# A nanobody at the surface of a 2OG-Fe(II) oxygenase

The starting design is a 123-residue nanobody that lies across a helical face of its target, a 2OG-Fe(II) oxygenase, and reaches a neighbouring loop and strand. Every structure and change in binding described here is computed, not measured.

Target sequence: MKAPLFEYPTYQYQIKDWEFKKKGLLKRIKEEKFVRTDLQTFETDRQTNKKSYLHYFQDLIKDELWEFVQEAQVTCSMTDVWTVRYQKGDHQTIHNHKSWGFTGILYVEYDPKVHTPTCFVAPWQDPRSDTTSLAYPQNVKEGTIFISPSYTLHFVHPNQVRKHRTIMSFDLLPKLPDHQSVS

Starting design: QLQLVESGGGLVQAGGSLRLSCTASGFAWRMGWFRQGPGKEREFVASIFYNGGSTNYADSVKGRFTISRDNAKNTLYLQMNSLKSEDTAVYYCAATDAVFVLPFVPRFDYDYWGKGTRVTVSS

The two are predicted to dock like this:
Amino acid sequence: MKAPLFEYPTYQYQIKDWEFKKKGLLKRIKEEKFVRTDLQTFETDRQTNKKSYLHYFQDLIKDELWEFVQEAQVTCSMTDVWTVRYQKGDHQTIHNHKSWGFTGILYVEYDPKVHTPTCFVAPWQDPRSDTTSLAYPQNVKEGTIFISPSYTLHFVHPNQVRKHRTIMSFDLLPKLPDHQSVS
Amino acid sequence: QLQLVESGGGLVQAGGSLRLSCTASGFAWRMGWFRQGPGKEREFVASIFYNGGSTNYADSVKGRFTISRDNAKNTLYLQMNSLKSEDTAVYYCAATDAVFVLPFVPRFDYDYWGKGTRVTVSS
Repeated sequence: MKAPLFEYPTYQYQIKDWEFKKKGLLKRIKEEKFVRTDLQTFETDRQTNKKSYLHYFQDLIKDELWEFVQEAQVTCSMTDVWTVRYQKGDHQTIHNHKSWGFTGILYVEYDPKVHTPTCFVAPWQDPRSDTTSLAYPQNVKEGTIFISPSYTLHFVHPNQVRKHRTIMSFDLLPKLPDHQSVS
Repeated sequence: QLQLVESGGGLVQAGGSLRLSCTASGFAWRMGWFRQGPGKEREFVASIFYNGGSTNYADSVKGRFTISRDNAKNTLYLQMNSLKSEDTAVYYCAATDAVFVLPFVPRFDYDYWGKGTRVTVSS
């Protein structure tokens, strides 16, 4: 029988009332200045240190974040949130974020018939073949949130269509317990 | 960068009631009230989680004070009944950015603070 030794901690949620929430979120995203990166592979507002929508975004996804911290058993805070837009031909090269903590992706403008979800690279070699395994979050649609360890390598395939693809990424930093200090 | 603005303080006679409000500039996971009386250190009064559950009260105010929040307005309330002279203090609104696994948060981990509103309870 299978005897699993480890579990890779990925989490997926669907925002309730997405169509209503999407309208409000898009208005806030439009208030930010988007620039094309030095690599010219997507548009983003990440260059702004603190987004005006940080607390609005947390309010929008508060129930899903609460469910996540209960399932993951982790106290955390959202240290950053940014938006990425992919026009036709745009992509994102392989990368990760940090050595610890979690990174989330919310699919804001996304059509599963023509767009591809974020591709993740397995942190292990496939023992059945001499290849590296790639994986995609299952059943992704608009309003899907996918959360994975920040160290997980991932990339975004080139957008093949004129219909743009918009995601919001956010970093969750675990809040380590400060020991009661006597100082 | 969350901003907190308290209101509703004033002069009230012992046995009276007063309602404090705190308007936040945005969403916060947990909000709470602290107070500082003359010659005393700042002390915890009450806290509430974003979903209205997990309220906590200092023993000195249990049964007399009620904390509540209106998430649509990002507003925190403290209904203070049966006021006593020892309730005289500057009351501070506080909030935290962190979402905690436990239903309550230690009072020392608040990230944002208001400037306070004064409550004076006369005999």

Numbering runs sequentially along each chain, not by an antibody scheme. Binder L2, F27, W29, F49 and Y50 meet the target's helical stretch from H55 to W66. Binder V99 rests against target W66 and V69 and forms a backbone hydrogen bond with strand residue C76, while binder F100 and V101 lie along the target's Q73–T75 loop. Each mutant is made from, and compared with, the working design, meaning the best so far.

## The helical face

What does F27->S + D109->Y do to binding?

Prediction: The mutant is predicted to bind far worse, with no reliable pose. F27 had packed against target Q58, D59 and K62, whereas D109 only grazed target K175. Losing the ring is a plausible cause, but this pair cannot separate the two mutations.

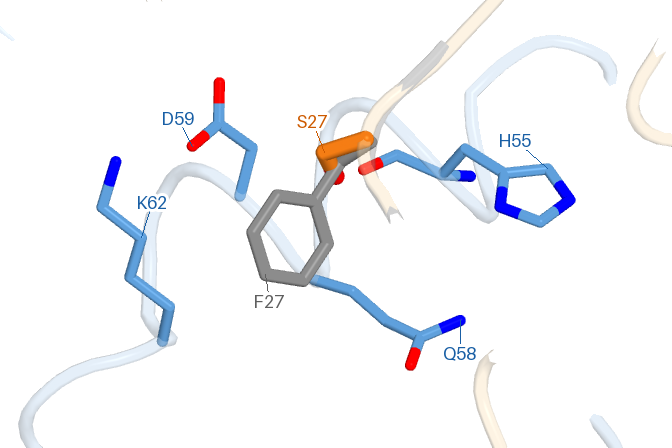
F27->S laid onto the earlier pose, with the old side chain gray, the new one orange and target H55, Q58, D59 and K62 blue. In every panel, a dashed line is a polar contact in that particular model; the description keeps to bonds found in a majority of the models.

How does W29->Q + Y50->Q fare?

Prediction: Far worse binding is predicted, and the nanobody cannot be placed with confidence. W29 had covered target K62 and L65 and hydrogen-bonded to Q58; Y50 had covered target K62 and W66 and hydrogen-bonded to D63. Glutamine can form hydrogen bonds but probably cannot replace these broad aromatic surfaces.

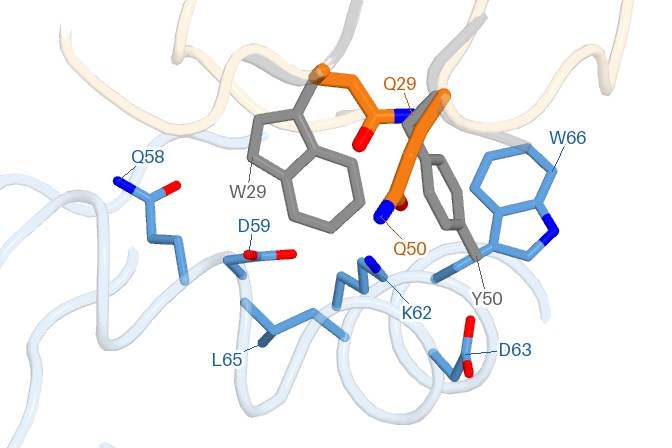
W29->Q + Y50->Q laid onto the earlier pose, beside target Q58, K62, D63, L65 and W66.

## Where helix, loop and strand meet

What follows from V99->I?

Prediction: This mutant is predicted to bind better and becomes the working design. Isoleucine keeps valine's contacts and also reaches target L65, suggesting that its extra carbon fills spare hydrophobic space. Binder D111 gains a salt bridge with target K175.

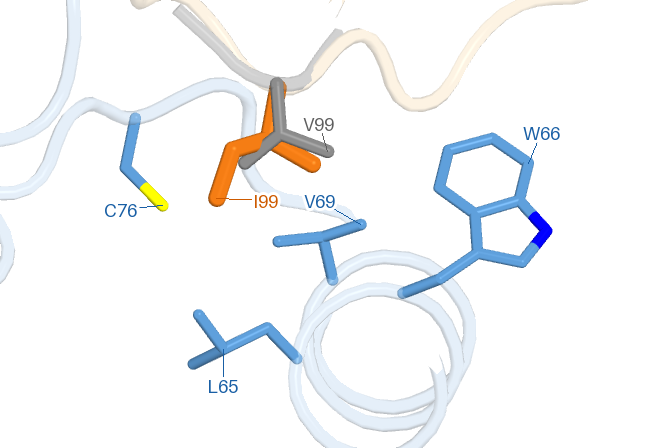
V99->I among target L65, W66, V69 and C76.

What happens with A98->L + V101->L?

Prediction: Predicted binding is better, and both mutations are carried forward. Position 98 still rests on target K175. L101 keeps valine's contacts with target V69, Q73 and V74 and makes a backbone hydrogen bond to T75 that the preceding design lacked. The salt bridge to target K175 passes from binder D111 to D109. Larger hydrophobic side chains may fit more snugly, though neither can take the credit alone.

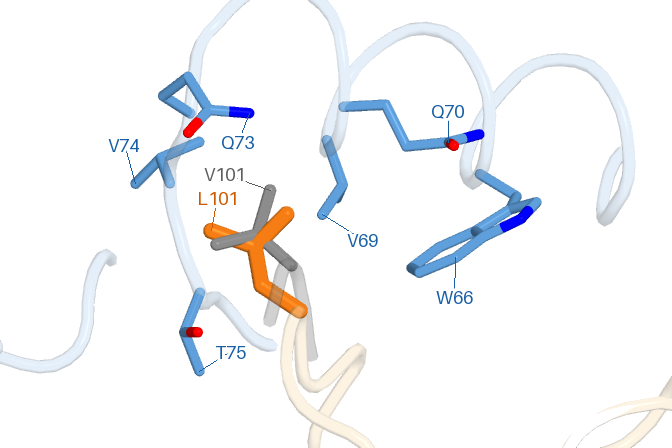
V101->L beside target V69, Q73, V74 and T75.

How does the interface respond to I99->P?

Prediction: It is predicted to bind far worse, and no dependable pose emerges. I99 had paired its backbone with target C76 and packed against L65, W66 and V69. Proline lacks a backbone NH and constrains the chain, which could disrupt both interactions.

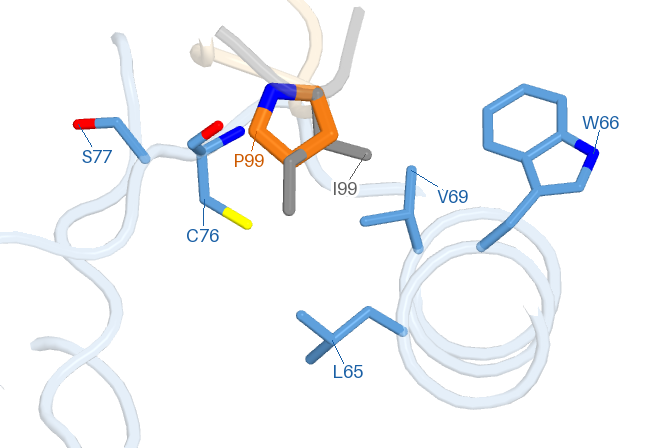
I99->P laid onto the earlier pose, near target L65, W66, V69 and C76.

What is the effect of D97->N + F100->S?

Prediction: The pair is predicted to bind far better and joins the working design. Position 97 only brushes the target before and after. F100 had packed on target T75, while S100 lightly touches T75 and W66. Binder W29 gains packing against target Q58, but the contacts do not readily explain so large a gain.

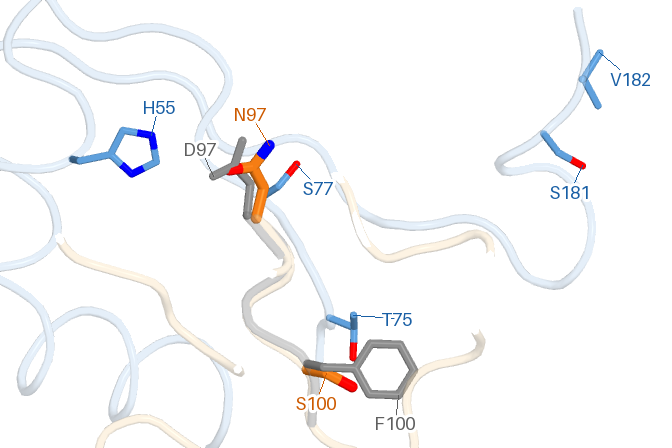
D97->N + F100->S with target H55, T75 and S77.

## The edges at target H55 and K175

Does Y112->D change binding?

Prediction: Binding is predicted to stay about the same, so the working design keeps Y112. Tyrosine leans on target H55, whereas aspartate makes no lasting contact. That packing apparently contributes little.

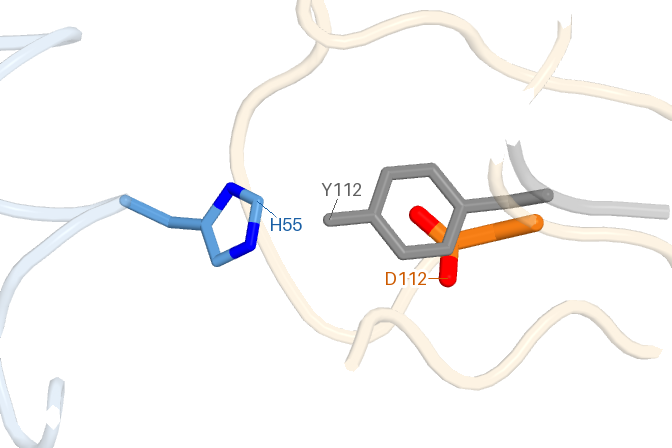
Y112->D next to target H55.

What comes of L98->W?

Prediction: The mutant is predicted to bind about as well, and L98 stays. Tryptophan extends the packing from target K175 to T75, C76, S77 and P174, but binder I99 loses its contact with target W66. The gain and loss may cancel.

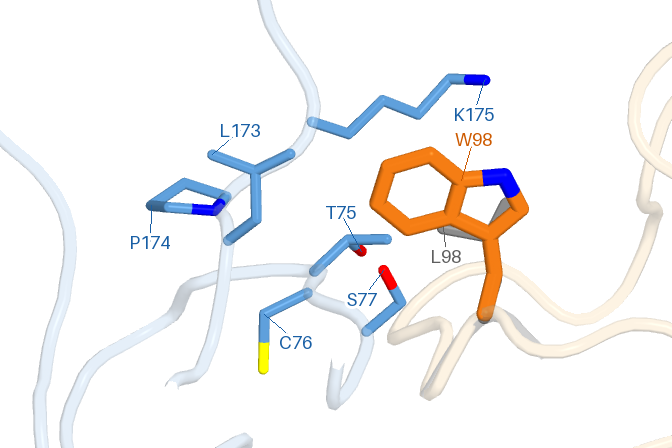
L98->W beside target T75, C76, S77, P174 and K175.

## Around target W66 and the adjoining loop

How does Y50->T compare?

Prediction: Worse binding is predicted. Tyrosine had packed against target K62 and W66 and hydrogen-bonded to D63; threonine merely grazes K62. It still has a hydroxyl but seems too short to use it here. Binder W29 also stops packing on target Q58.

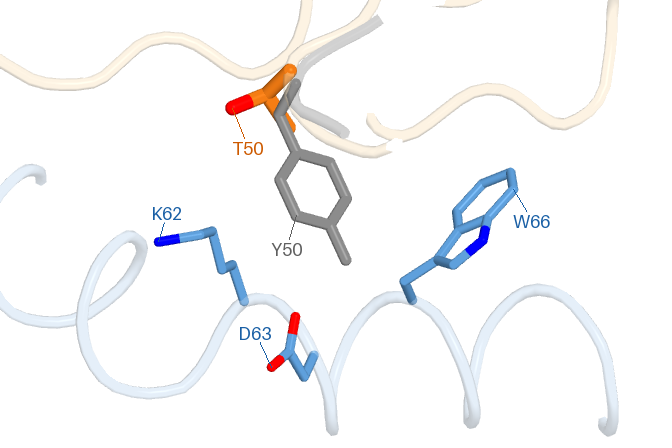
Y50->T facing target K62, D63 and W66.

What does L98->I + I99->A do?

Prediction: This pair is predicted to bind worse. A99 retains the backbone bond to target C76 but loses isoleucine's packing, and I98 only skims target K175 and its surroundings. The backbone bond appears to be no substitute for side-chain packing, although either mutation could contribute.

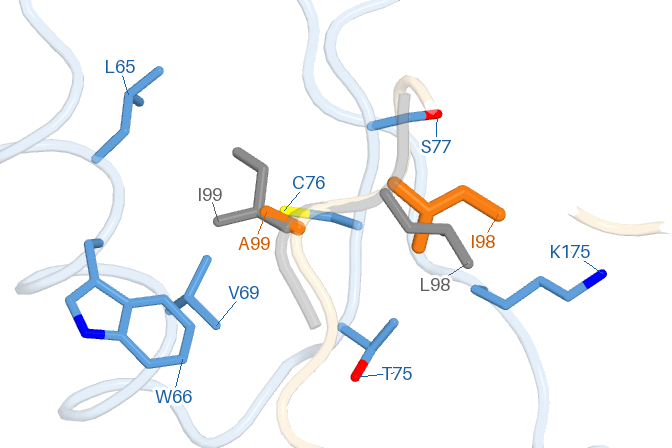
L98->I + I99->A among target L65, W66, V69, C76 and K175.

What results from F49->R + L98->V?

Prediction: Binding is expected to be worse. R49 still meets target W66, and V98 still meets target K175. However, binder L101 loses its packing on target V74 and its bond to T75, which now bonds to binder S100. The cost may lie in this shift of the binder loop.

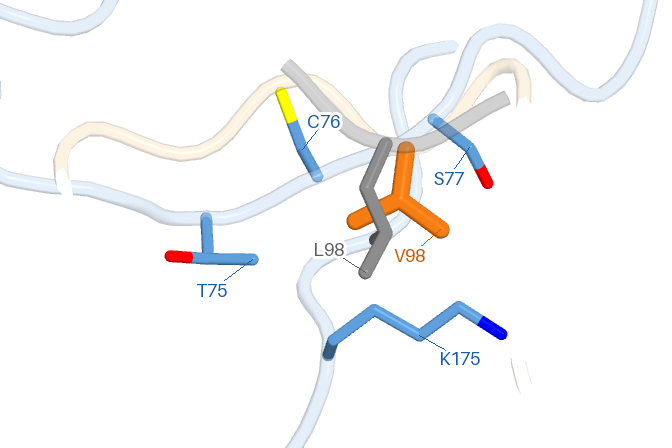
L98->V near target T75, C76, S77 and K175.

How does W29->Y + L101->P turn out?

Prediction: The mutant is predicted to bind far worse. Y29 packs on target K62 and bonds to its backbone but gives up Q58 and L65. P101 loses target Q73 and the backbone bond to T75, and binder I99 no longer packs on target W66 or C76. A smaller ring and a stiffer backbone probably disturb both patches.

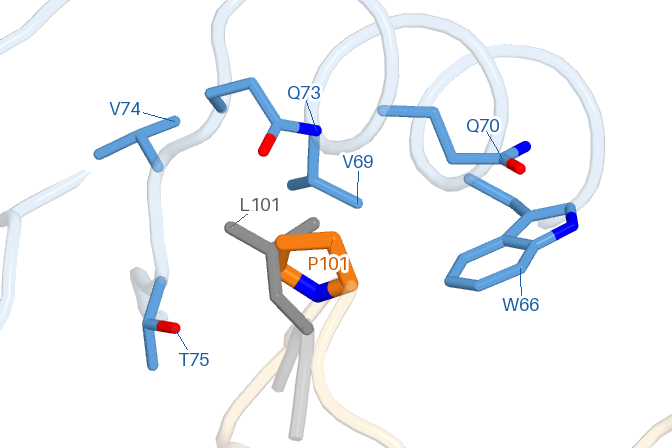
L101->P beside target V69, Q73, V74 and T75.

## Across the site, from target H55 to the strand

What does F27->S do on its own?

Prediction: Far worse binding is predicted, with no trustworthy pose. This mutation is therefore damaging even without D109->Y. Serine presumably cannot replace the ring lying across target Q58, D59 and K62, which may also position the backbone for its bond to target H55.

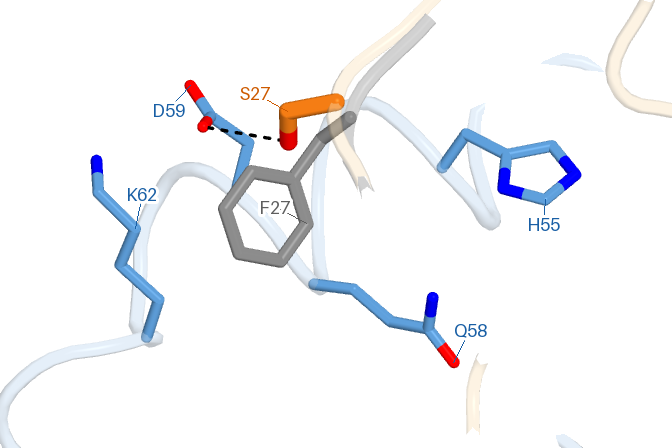
F27->S with target H55, Q58, D59 and K62.

What about W29->Y + I99->S?

Prediction: This mutant is predicted to bind far worse, and its placement is uncertain. W29 and I99 had both packed against target L65, with I99 also covering target W66 and V69. A smaller ring and a small polar side chain likely leave this hydrophobic patch poorly covered.

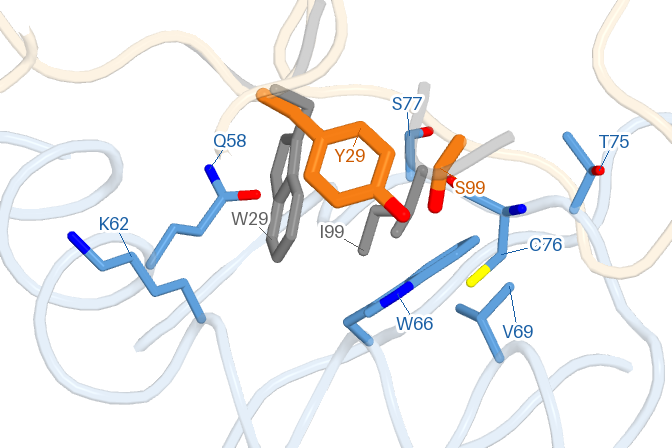
W29->Y + I99->S laid onto the earlier pose, near target Q58, K62, W66, V69 and C76.

Where does F49->L + L98->V lead?

Prediction: Modelled binding is worse. Both positions keep their target partners, W66 and K175, yet binder L101 again loses its packing on target V74 and its bond to T75. The recurrence hints that L98->V moves the loop, but no mutant tests it alone.

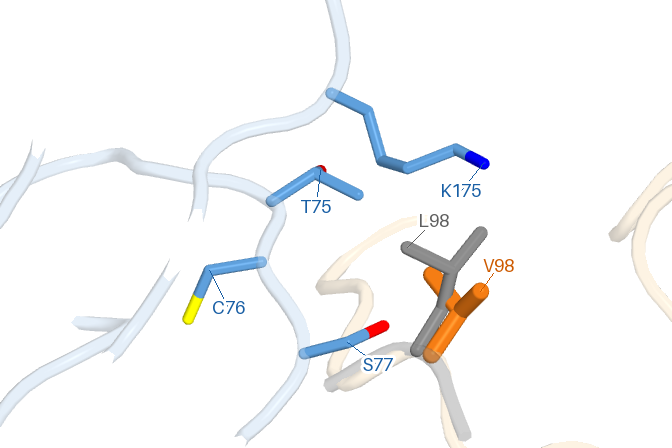
L98->V alongside target T75, C76, S77 and K175.

How does F27->Y + F49->I affect binding?

Prediction: The pair is predicted to bind far worse. Y27 preserves the ring's packing but loses the backbone bond to target H55, and I49 scarcely reaches target W66. Binder L2 and W29 also lose their contacts with target H55 and Q58, respectively. The nanobody may be sitting differently on the helix, in a way that new contacts elsewhere do not offset.

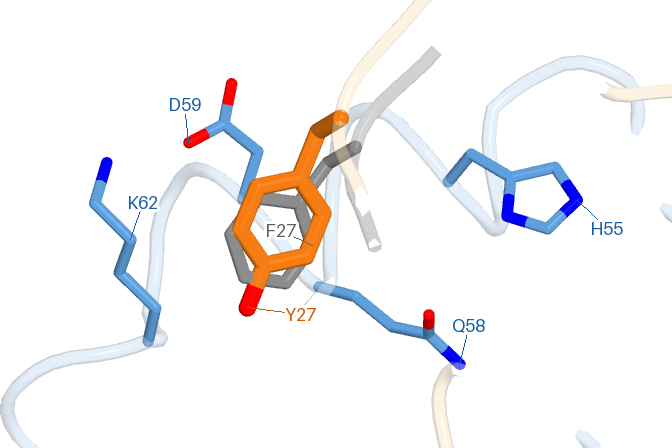
F27->Y against target H55, Q58, D59 and K62.

What follows from N97->M + L101->Q?

Prediction: It is predicted to bind worse. M97 packs against target H55, which asparagine only brushed. Q101, however, leaves target V69 and the Q73–T75 loop for W66 and Q70, suggesting that a polar amide is a poor match for leucine's hydrophobic niche.

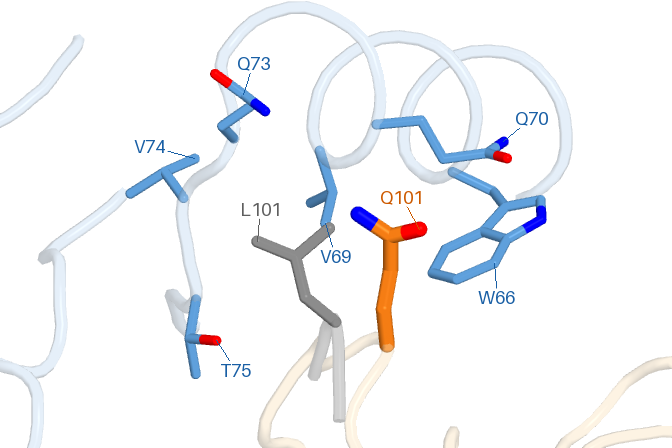
L101->Q among target W66, V69, Q70, Q73, V74 and T75.

What happens with W29->E + F49->V?

Prediction: Predicted binding is far worse. V49 still packs on target W66, but E29 only grazes target Q58 and W66, losing tryptophan's hydrogen bond and packing. Binder L2 and F27 lose their contacts with target H55, and binder Y50 lifts off target W66. A charged side chain is probably ill suited to covering target L65.

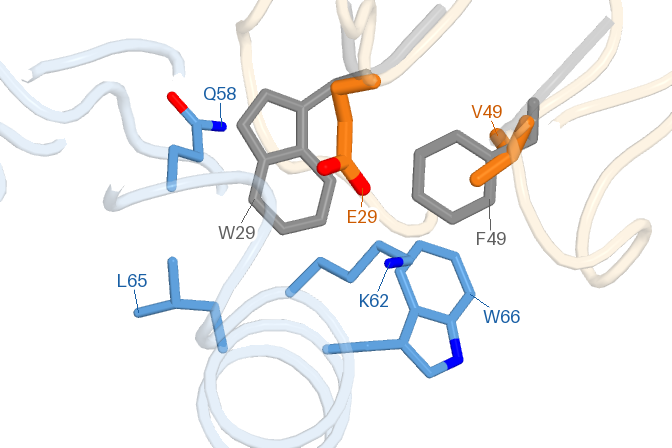
W29->E + F49->V beside target Q58, K62, L65 and W66.

## The whole interface

The best design carries D97->N + A98->L + V99->I + F100->S + V101->L. It is predicted to bind far better than the starting design, with a confidently modelled interface.

Final design: QLQLVESGGGLVQAGGSLRLSCTASGFAWRMGWFRQGPGKEREFVASIFYNGGSTNYADSVKGRFTISRDNAKNTLYLQMNSLKSEDTAVYYCAATNLISLLPFVPRFDYDYWGKGTRVTVSS

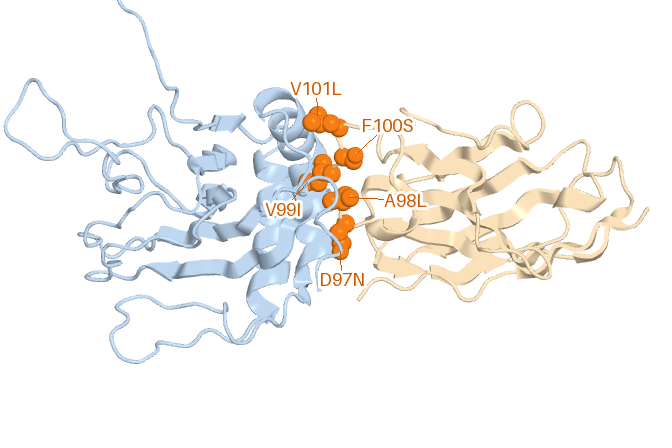
The final complex, with the target pale blue, the binder pale orange and side chains that differ from the start as orange spheres.

Along the target's helical face, the predictions favor aromatic binder residues: F27 across target Q58, D59 and K62, W29 over target Q58, K62 and L65, and F49 and Y50 against target W66. Single mutations support F27 and Y50, while the case for W29 and F49 rests on paired mutations.

In the binder loop, they favor isoleucine at 99, filling the target's L65, W66 and V69 patch while its backbone pairs with C76. Leucines flank it at 98 and 101, facing target K175 and the Q73–T75 loop. The polar N97 and S100 are favored as a pair, for reasons the contacts leave open.

The predictions argue against proline at 99 and against replacing F27 or Y50 with a small polar residue. Paired mutations also count against small side chains at 99, proline or glutamine at 101, and valine or isoleucine at 98. Extra bulk at 98 brings no predicted gain, and the ring at 112 appears dispensable.